User: The target is the GlcG/HbpS family heme-binding protein from Streptomyces lunaelactis.

Target sequence: MSINLDTAQTMVERARARAVAIGVPMNIAVVDGGGHLLAFARMDGAILGSIDIALAKAKTSILFNGASENLWEFCKPGGPAPATEYTNGGLIPYAGGLPVHDDNDTLIGAIGISGGMPVQDGEVARIAFGKEAR

Starting antibody Fv, numbered sequentially along each chain: VH: EVQLVESGGGLVQPGRSLTLSCGASGFRFSKYAMHWVRQAPGKGLEWVSGINPRGSFAGYADSVKGRFIISRDNAKNSLYLHMRSLTAEDTALYYCAKSNYDSDSLMDAFAYWGQGTLVTVSS VL: QSVLTQPPSVSAAPGQKVAISCSGSTSNTQLLGVSWYQQFPGTAPKLLLYDVSDRASGIPDRFSGSKSGTSATLGITGLQTGDEAVYFCSTWDESLRTQLFGGGTKLTVL

Predicted complex (target, then binder):
């Protein structure tokens, strides 16, 4: 089960537009259901070190089927699963990674955003998803 | 359109337990994080708990951690709050709230709210 | 315990404008994702603004949001008596990893 390129590109475009609007250049990654890179954008001026961080946030979300920030509760000092963030070639336990599910709630991919503060990265990641109109 | 209807509030004695329910309609319930937010009489708003769309991760305010359990049943479009060891400080109107984005994150605004169900903890 | 500070009350005449501030503490000095809620007596809160300045569906453009430094502002122009309500700001606190609400600001339209 995997996200298709058209959906991944739509998500990248929404994320980039929001990053422009908040004035924070970002790296934007979408991976498929197997965790392989499907779409990527590096905005002009984005921090080069956040390229790998954006990829790792998407990896964290696909491997754990959850928001990347959720991992912190387990690996934080005093948490029940210390050092988990060092596994799998490195995981990112803060905001900016989100899993993508289809209409049947099957995990089909993930997005990873990095370039600002974690709260900003998380905002950009959330806006890549649609919202229902009131 | 979007409707959130809380129930299960009432008068309980300190130390007792209570389960709140929220029935949801008008949106794809299983796609959204859901939350409980409470408001003590004449006071401000306090986030209590949130749960991601699949129910695999939950967050809690420190004041309720270890005593309250949030859960959801996506087949029934229902959100629950299981409250144990209640104290007078838990007296409040409890609102069910829907996240703004259809993402896994609890870090979101609360786009729609129910009308609340009142919990009173008193001897 | 509020780490988001709002004035307890503000007032202005019908047709005028008002600004309601929301200030973060050191632990949330960046105050990056701010939402605003309107609450009339006896009713549930209603989302007005999210992500600092984005209006929720059906909210007129006389409601606006902005941020400068560690402070966010809800602006309301063309005040109507029907705007009399309590207004709450909210943000995610990175250090506490929780949603926080400001204490609320009561708007009186006189």
């Amino acid at each position: 089960m995997s996200i298709n390129l058209d959906t991944a590109q739509t998500m990248v475009e929404r994320a980039r537009a929001r990053a422009v609007a908040i004035g924070v250049p970002m790296n934007i990654a979408v991976v498929d259901g197997g965790g392989h890179l499907l779409a990527f954008a590096r905005m002009d001026g984005a921090i080069l070190g956040s390229i790998d961080i954006a990829l790792a946030k998407a990896k964290t979300s696909i491997l754990f089927n959850g928001a990347s920030e959720n991992l912190w509760e387990f690996c934080k000092p005093g948490g029940p699963a210390p050092a988990t963030e060092y596994t799998n070639g490195g995981l990112i336990p803060y905001a900016g990674g989100l899993p993508v599910h289809d209409d049947n709630d099957t995990l089909i991919g993930a997005i990873g955003i990095s370039g600002g503060m974690p709260v900003q990265d998380g905002e950009v990641a959330r806006i890549a998803f649609g919202k229902e109109a009131r | 359109e979007v409707q959130l209807v809380e129930s299960g509030g009432g008068l309980v004695q300190p130390g007792r337990s209570l389960t709140l329910s929220c029935g949801a309609s008008g949106f794809r319930f299983s796609k959204y994080a859901m939350h409980w937010v409470r408001q003590a009489p004449g006071k401000g708003l306090e986030w209590v708990s949130g749960i991601n769309p699949r129910g695999s991760f939950a967050g809690y305010a420190d004041s309720v951690k270890g005593r309250f359990i949030i859960s959801r049943d996506n087949a029934k479009n229902s959100l629950y709050l299981h409250m144990r060891s209640l104290t007078a400080e838990d007296t409040a109107l409890y609102y069910c709230a829907k996240s703004n984005y259809d993402s896994d994150s609890l870090m979101d605004a609360f786009a729609y709210w129910g009308q609340g169900t009142l919990v009173t903890v008193s001897s | 315990q509020s780490v988001l500070t709002q004035p307890p009350s503000v007032s202005a005449a019908p047709g005028q404008k008002v600004a309601i501030s929301c200030s973060g503490s050191t632990s949330n000095t960046q105050l990056l994702g701010v939402s605003w809620y309107q609450q009339f007596p006896g009713t549930a809160p209603k989302l007005l603004l999210y992500d600092v300045s984005d209006r929720a569906s059906g909210i007129p453009d006389r409601f606006s949001g902005s941020k400068s430094g560690t402070s966010a502002t809800l602006g309301i122009t063309g005040l109507q008596t029907g705007d009399e309500a309590v207004y709450f700001c909210s943000t995610w606190d990175e250090s506490l990893r929780t949603q926080l609400f400001g204490g609320g600001t009561k708007l009186t339209v006189l």

Model: All structures and binding effects here are computed predictions, not experimental measurements.

User: Would heavy-chain R to A at position 54 and D to M at position 108 tighten or loosen the grip?

Model: Loosen it, the predictions say. Heavy-chain R54 lies against target N65 and H101, hydrogen-bonding to the N65 backbone; alanine keeps none of this. Heavy-chain M108 still meets target R126, though without a complementary charge. Either swap could be responsible.

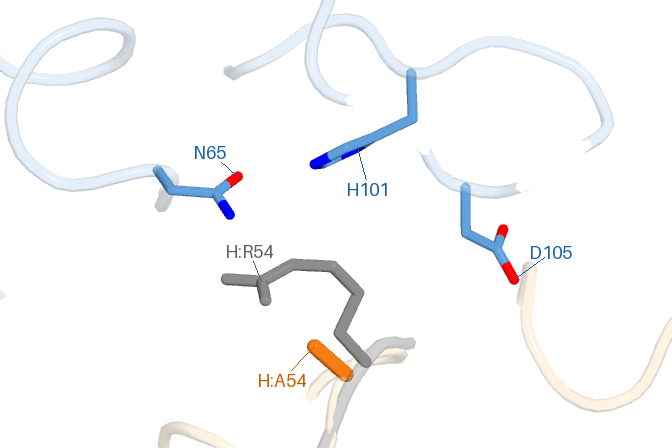
Heavy-chain R to A at position 54, old side chain gray and new orange, with target N65, H101 and D105 in blue. Dashes in these pictures mark polar contacts in a single prediction; the text goes by what most predictions agree on, which may be fewer bonds.

User: Summarise the binding consequence of heavy-chain Y to L at position 101 with light-chain E to L at position 94.

Model: Greatly reduced predicted binding. Heavy-chain Y101 spans target R126, I127 and K131, whereas leucine misses K131, perhaps for lack of reach. Light-chain position 94 keeps its contact with target V119.

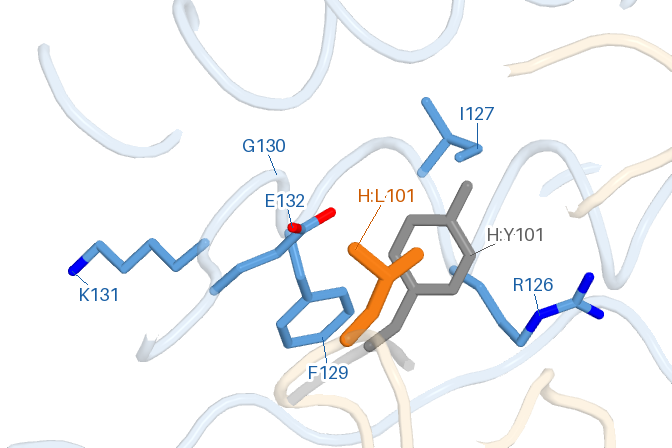
Heavy-chain Y to L at position 101, near target R126, I127 and K131.

User: Does the antibody bind better with heavy-chain F to V at position 57, D to N at position 104 and S to E at position 105?

Model: No, it is predicted to be far worse. The original residues touch target N70, E73 and F74 and hydrogen-bond to A67, N70 and E69. The variant cannot be placed reliably, so its contacts offer no explanation.

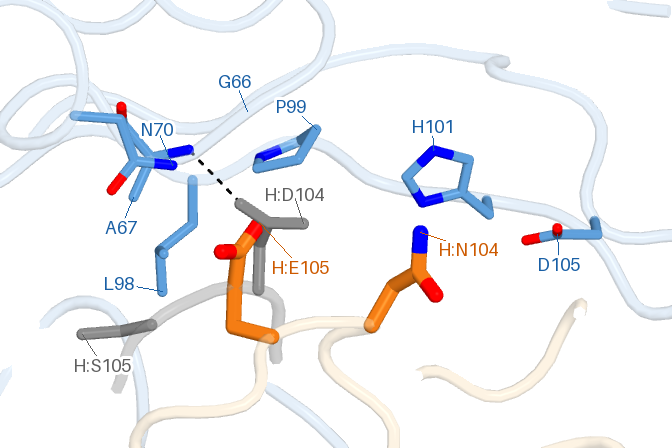
Heavy-chain D to N at position 104 and S to E at position 105, near target A67, N70 and P99.

User: With heavy-chain Y to W at position 101, D to Y at position 104 and Y to D at position 112, is it stronger or weaker?

Model: Neither; predicted binding is comparable. Heavy-chain W101 adds target G130 to its contacts, Y104 trades hydrogen bonds for contact with target H101, and D112 nearly loses target R134. Gains and losses may cancel.

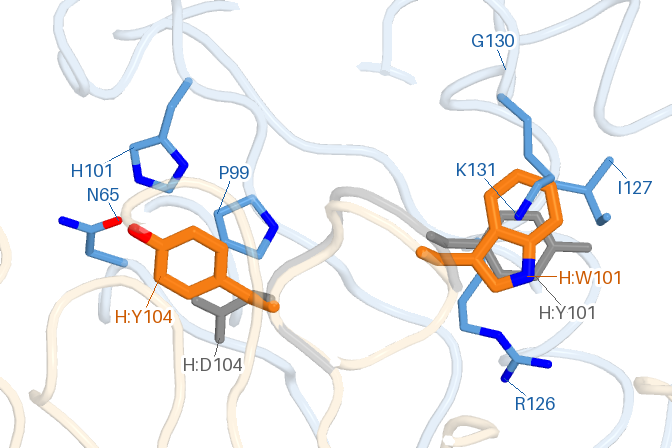
Heavy-chain Y to W at position 101 and D to Y at position 104, near target P99, H101 and G130.

User: Would heavy-chain Y to R at position 101 and light-chain D to E at position 54 tighten or loosen the grip?

Model: Neither, in the model. The pose shifts, and heavy-chain R101 replaces ring contacts with hydrogen bonds to the backbone of target R126 and G130. The light-chain acid switches its salt bridge from target R18 to K131.

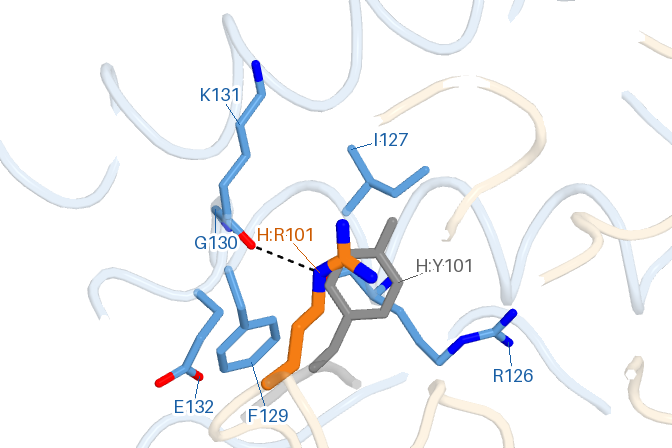
Heavy-chain Y to R at position 101, near target R126 and G130.

User: Summarise the effect of heavy-chain Y to W at position 101 with light-chain Q to N at position 30.

Model: Essentially unaltered predicted binding. Tryptophan covers target R126, I127 and K131 as tyrosine does, and neither light-chain residue steadily touches the target.

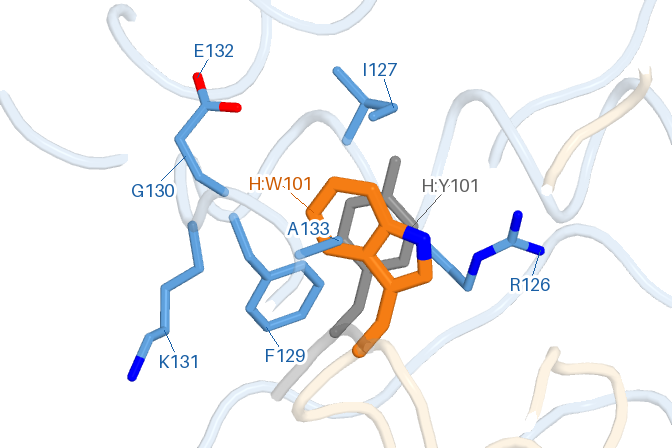
Heavy-chain Y to W at position 101, near target R126, I127 and K131.

User: Is binding better with heavy-chain N to Y at position 100 and light-chain E to D at position 94?

Model: Yes, it is predicted to be better, and this becomes the template. Heavy-chain N100 only grazes target K131; tyrosine rests against K131 and E132, with a backbone-to-backbone hydrogen bond to E132. Light-chain D94 retains target V119. The added ring plausibly helps, though the swaps come together.

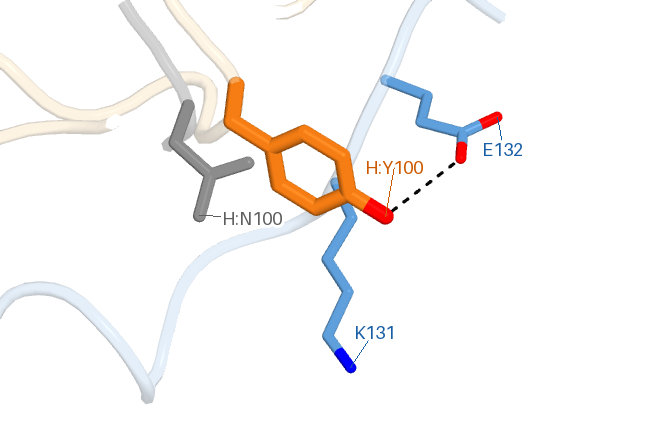
Heavy-chain N to Y at position 100, near target K131 and E132.

User: Stronger or weaker with heavy-chain R to K at position 28, plus light-chain G to S at position 33 and S to D at position 53?

Model: Stronger, as modelled, and all three enter the template. Light-chain S33 supplies a hydroxyl that glycine lacks and hydrogen-bonds to target R126, a possible source of the gain. Heavy-chain K28 touches target D103 but loses the salt bridge, while light-chain position 53 stays out of contact.

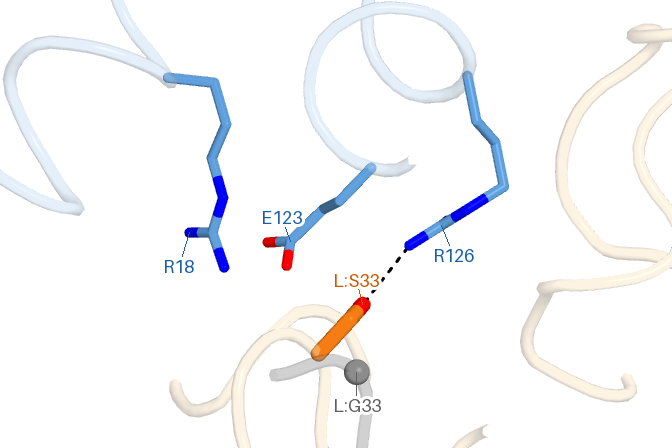
Light-chain G to S at position 33, near target R18, E123 and R126.

User: Would heavy-chain Y to V at position 101 and D to L at position 102 tighten or loosen the grip?

Model: Loosen it sharply, by prediction. Valine keeps only target R126, losing I127, F129 and K131. Leucine forfeits the hydrogen bonds heavy-chain D102 makes to the target G130 backbone. Both losses probably unseat the loop.

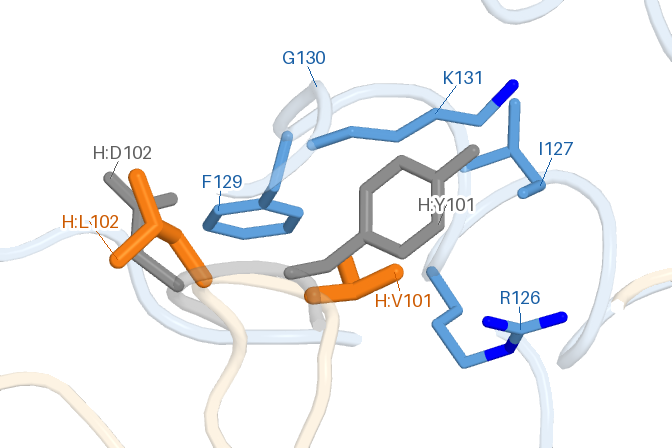
Heavy-chain Y to V at position 101 and D to L at position 102, near target R126, G130 and K131.

User: Summarise the effect of heavy-chain S to Q at position 30, Y to R at position 32 and D to T at position 104.

Model: Much reduced predicted binding. Heavy-chain Q30 now brushes target D103, and R32 meets target E132 more fully than tyrosine does. Heavy-chain T104 keeps target P99 but loses the hydrogen bond to A67. These modest changes hardly explain the drop.

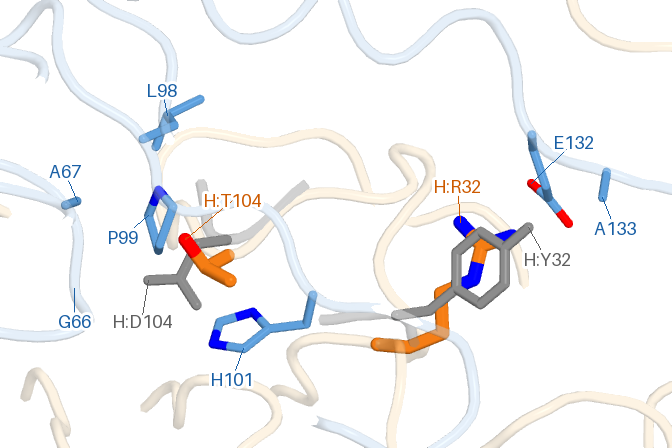
Heavy-chain D to T at position 104 and Y to R at position 32, near target A67, P99 and E132.

User: Is binding better with light-chain T to I at position 29 and D to Y at position 94?

Model: Yes, the model finds it better, and the template takes both. Position 29 makes no steady contact either way. Light-chain Y94 meets target V119, a nonpolar residue that may suit a ring better than an acid. Light-chain L31 also gains target M117, and R97 a salt bridge to target E73.

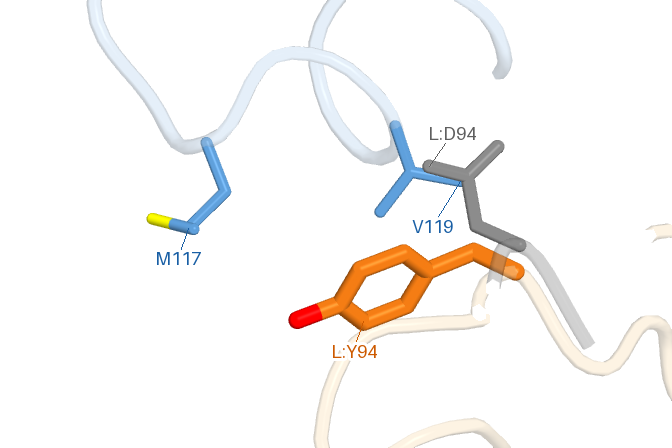
Light-chain D to Y at position 94, near target M117 and V119.

User: Stronger or weaker with heavy-chain G to Y at position 26 and light-chain D to G at position 51?

Model: Weaker, computationally. Light-chain D51 forms a salt bridge with target R126 and touches I127; glycine does neither. Heavy-chain position 26 remains out of contact.

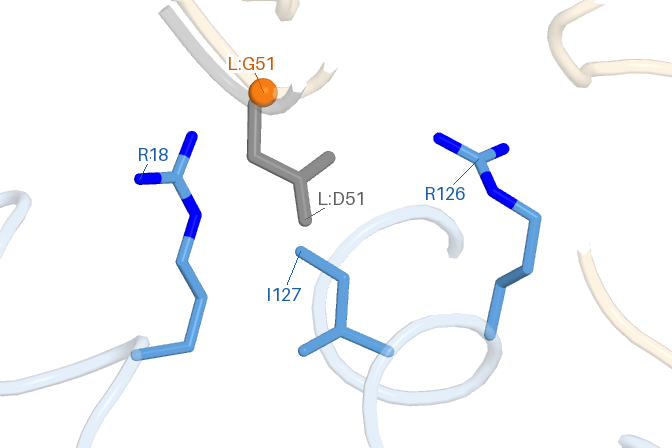
Light-chain D to G at position 51, near target R18, R126 and I127.

User: Would heavy-chain G to D at position 26 with light-chain D to G at position 51 tighten or loosen the grip?

Model: Loosen it, the model suggests. Heavy-chain D26 finds no partner, and light-chain G51 merely skims target R18. The missing salt bridge to target R126, shared with the previous round, is the likely cause.

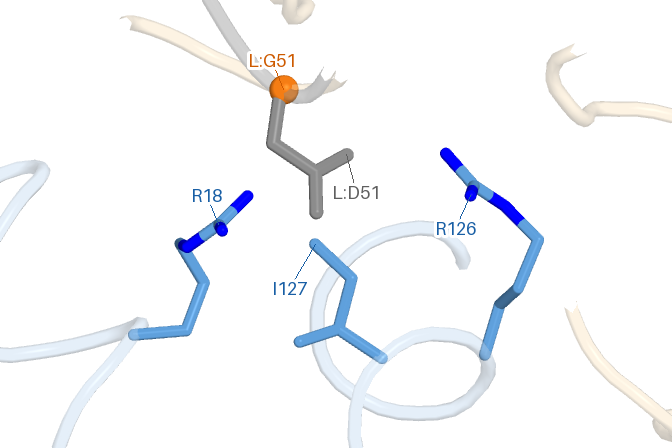
Light-chain D to G at position 51, beside target R18, R126 and I127.

User: Summarise the effect of heavy-chain D to S at position 108 with light-chain L to G at position 31.

Model: Severely reduced predicted binding. Serine loses the salt bridge to target R126, and glycine gives up leucine's cover of target M117, V119 and Q120. Charge pairing and nonpolar burial may both contribute.

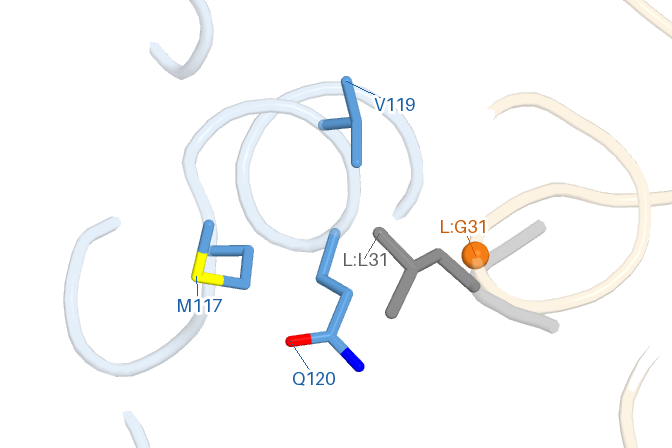
Light-chain L to G at position 31, near target M117, V119 and Q120.

User: Is binding better with heavy-chain G to D at position 26 and Y to F at position 101?

Model: No, about the same in the predictions. Position 26 still makes no steady contact. Phenylalanine loses target F129 but keeps R126, I127 and K131, suggesting that tyrosine's hydroxyl is dispensable.

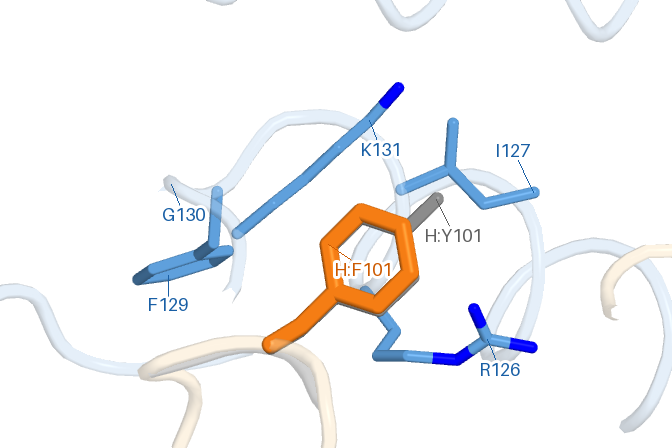
Heavy-chain Y to F at position 101, near target R126, I127, F129 and K131.

User: Stronger or weaker with heavy-chain F to W at position 57, Y to R at position 101 and D to Q at position 104?

Model: Weaker, as computed. Heavy-chain W57 adds contact with target E73, and Q104 with target H101. Heavy-chain R101 hydrogen-bonds to the target backbone but sits near positively charged target R126 and K131. Repulsion is possible, yet an earlier round tolerates this arginine, so the cause is uncertain.

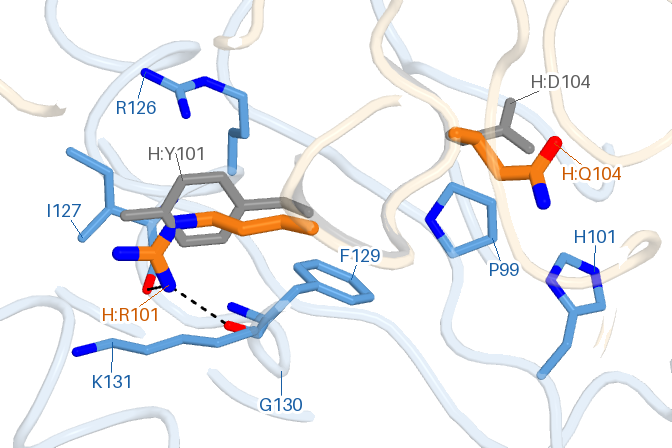
Heavy-chain Y to R at position 101 and D to Q at position 104, near target H101, R126 and K131.

User: Would heavy-chain R to V at position 54 and D to Y at position 102, with light-chain S to Y at position 33, tighten or loosen the grip?

Model: Loosen it greatly, the predictions indicate. Heavy-chain V54 loses target N65, H101 and D105. Heavy-chain Y102 keeps the backbone-to-backbone bond with target G130 but loses the side-chain one. Light-chain Y33 adds contact with target I22 and I127, evidently without rescuing the combination.

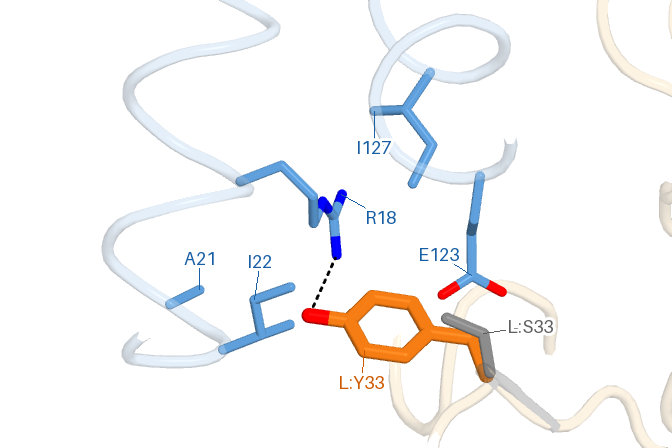
Light-chain S to Y at position 33, near target R18, I22, E123 and I127.

User: Which design is best overall?

Model: The current template, predicted to bind far better than the start. It carries heavy-chain K28 and Y100, and light-chain I29, S33, D53 and Y94.

Its sequence: VH: EVQLVESGGGLVQPGRSLTLSCGASGFKFSKYAMHWVRQAPGKGLEWVSGINPRGSFAGYADSVKGRFIISRDNAKNSLYLHMRSLTAEDTALYYCAKSYYDSDSLMDAFAYWGQGTLVTVSS VL: QSVLTQPPSVSAAPGQKVAISCSGSTSNIQLLSVSWYQQFPGTAPKLLLYDVDDRASGIPDRFSGSKSGTSATLGITGLQTGDEAVYFCSTWDYSLRTQLFGGGTKLTVL

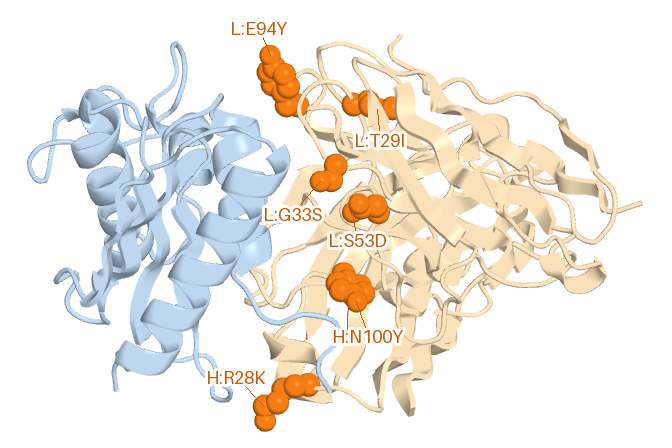
The final complex, target pale blue and antibody pale orange, with side chains that differ from the start as orange spheres.

User: What does this target want from a binder?

Model: The predictions favor a heavy-chain loop lying along target R126 to E132, with tyrosine at position 100, a large aromatic at 101, and D102 bonding to the target G130 backbone. They favor acids at heavy-chain 108 and light-chain 51 flanking target R126, and long heavy-chain R54 reaching target N65 and H101. Light-chain L31 and Y94 cover the patch around target V119, while light-chain S33 hydrogen-bonds to target R18 and E123.

They disfavor leucine or valine at heavy-chain 101, removing those acids, and shortening heavy-chain R54 or light-chain L31. Since every round combines swaps, each single-position preference remains an inference.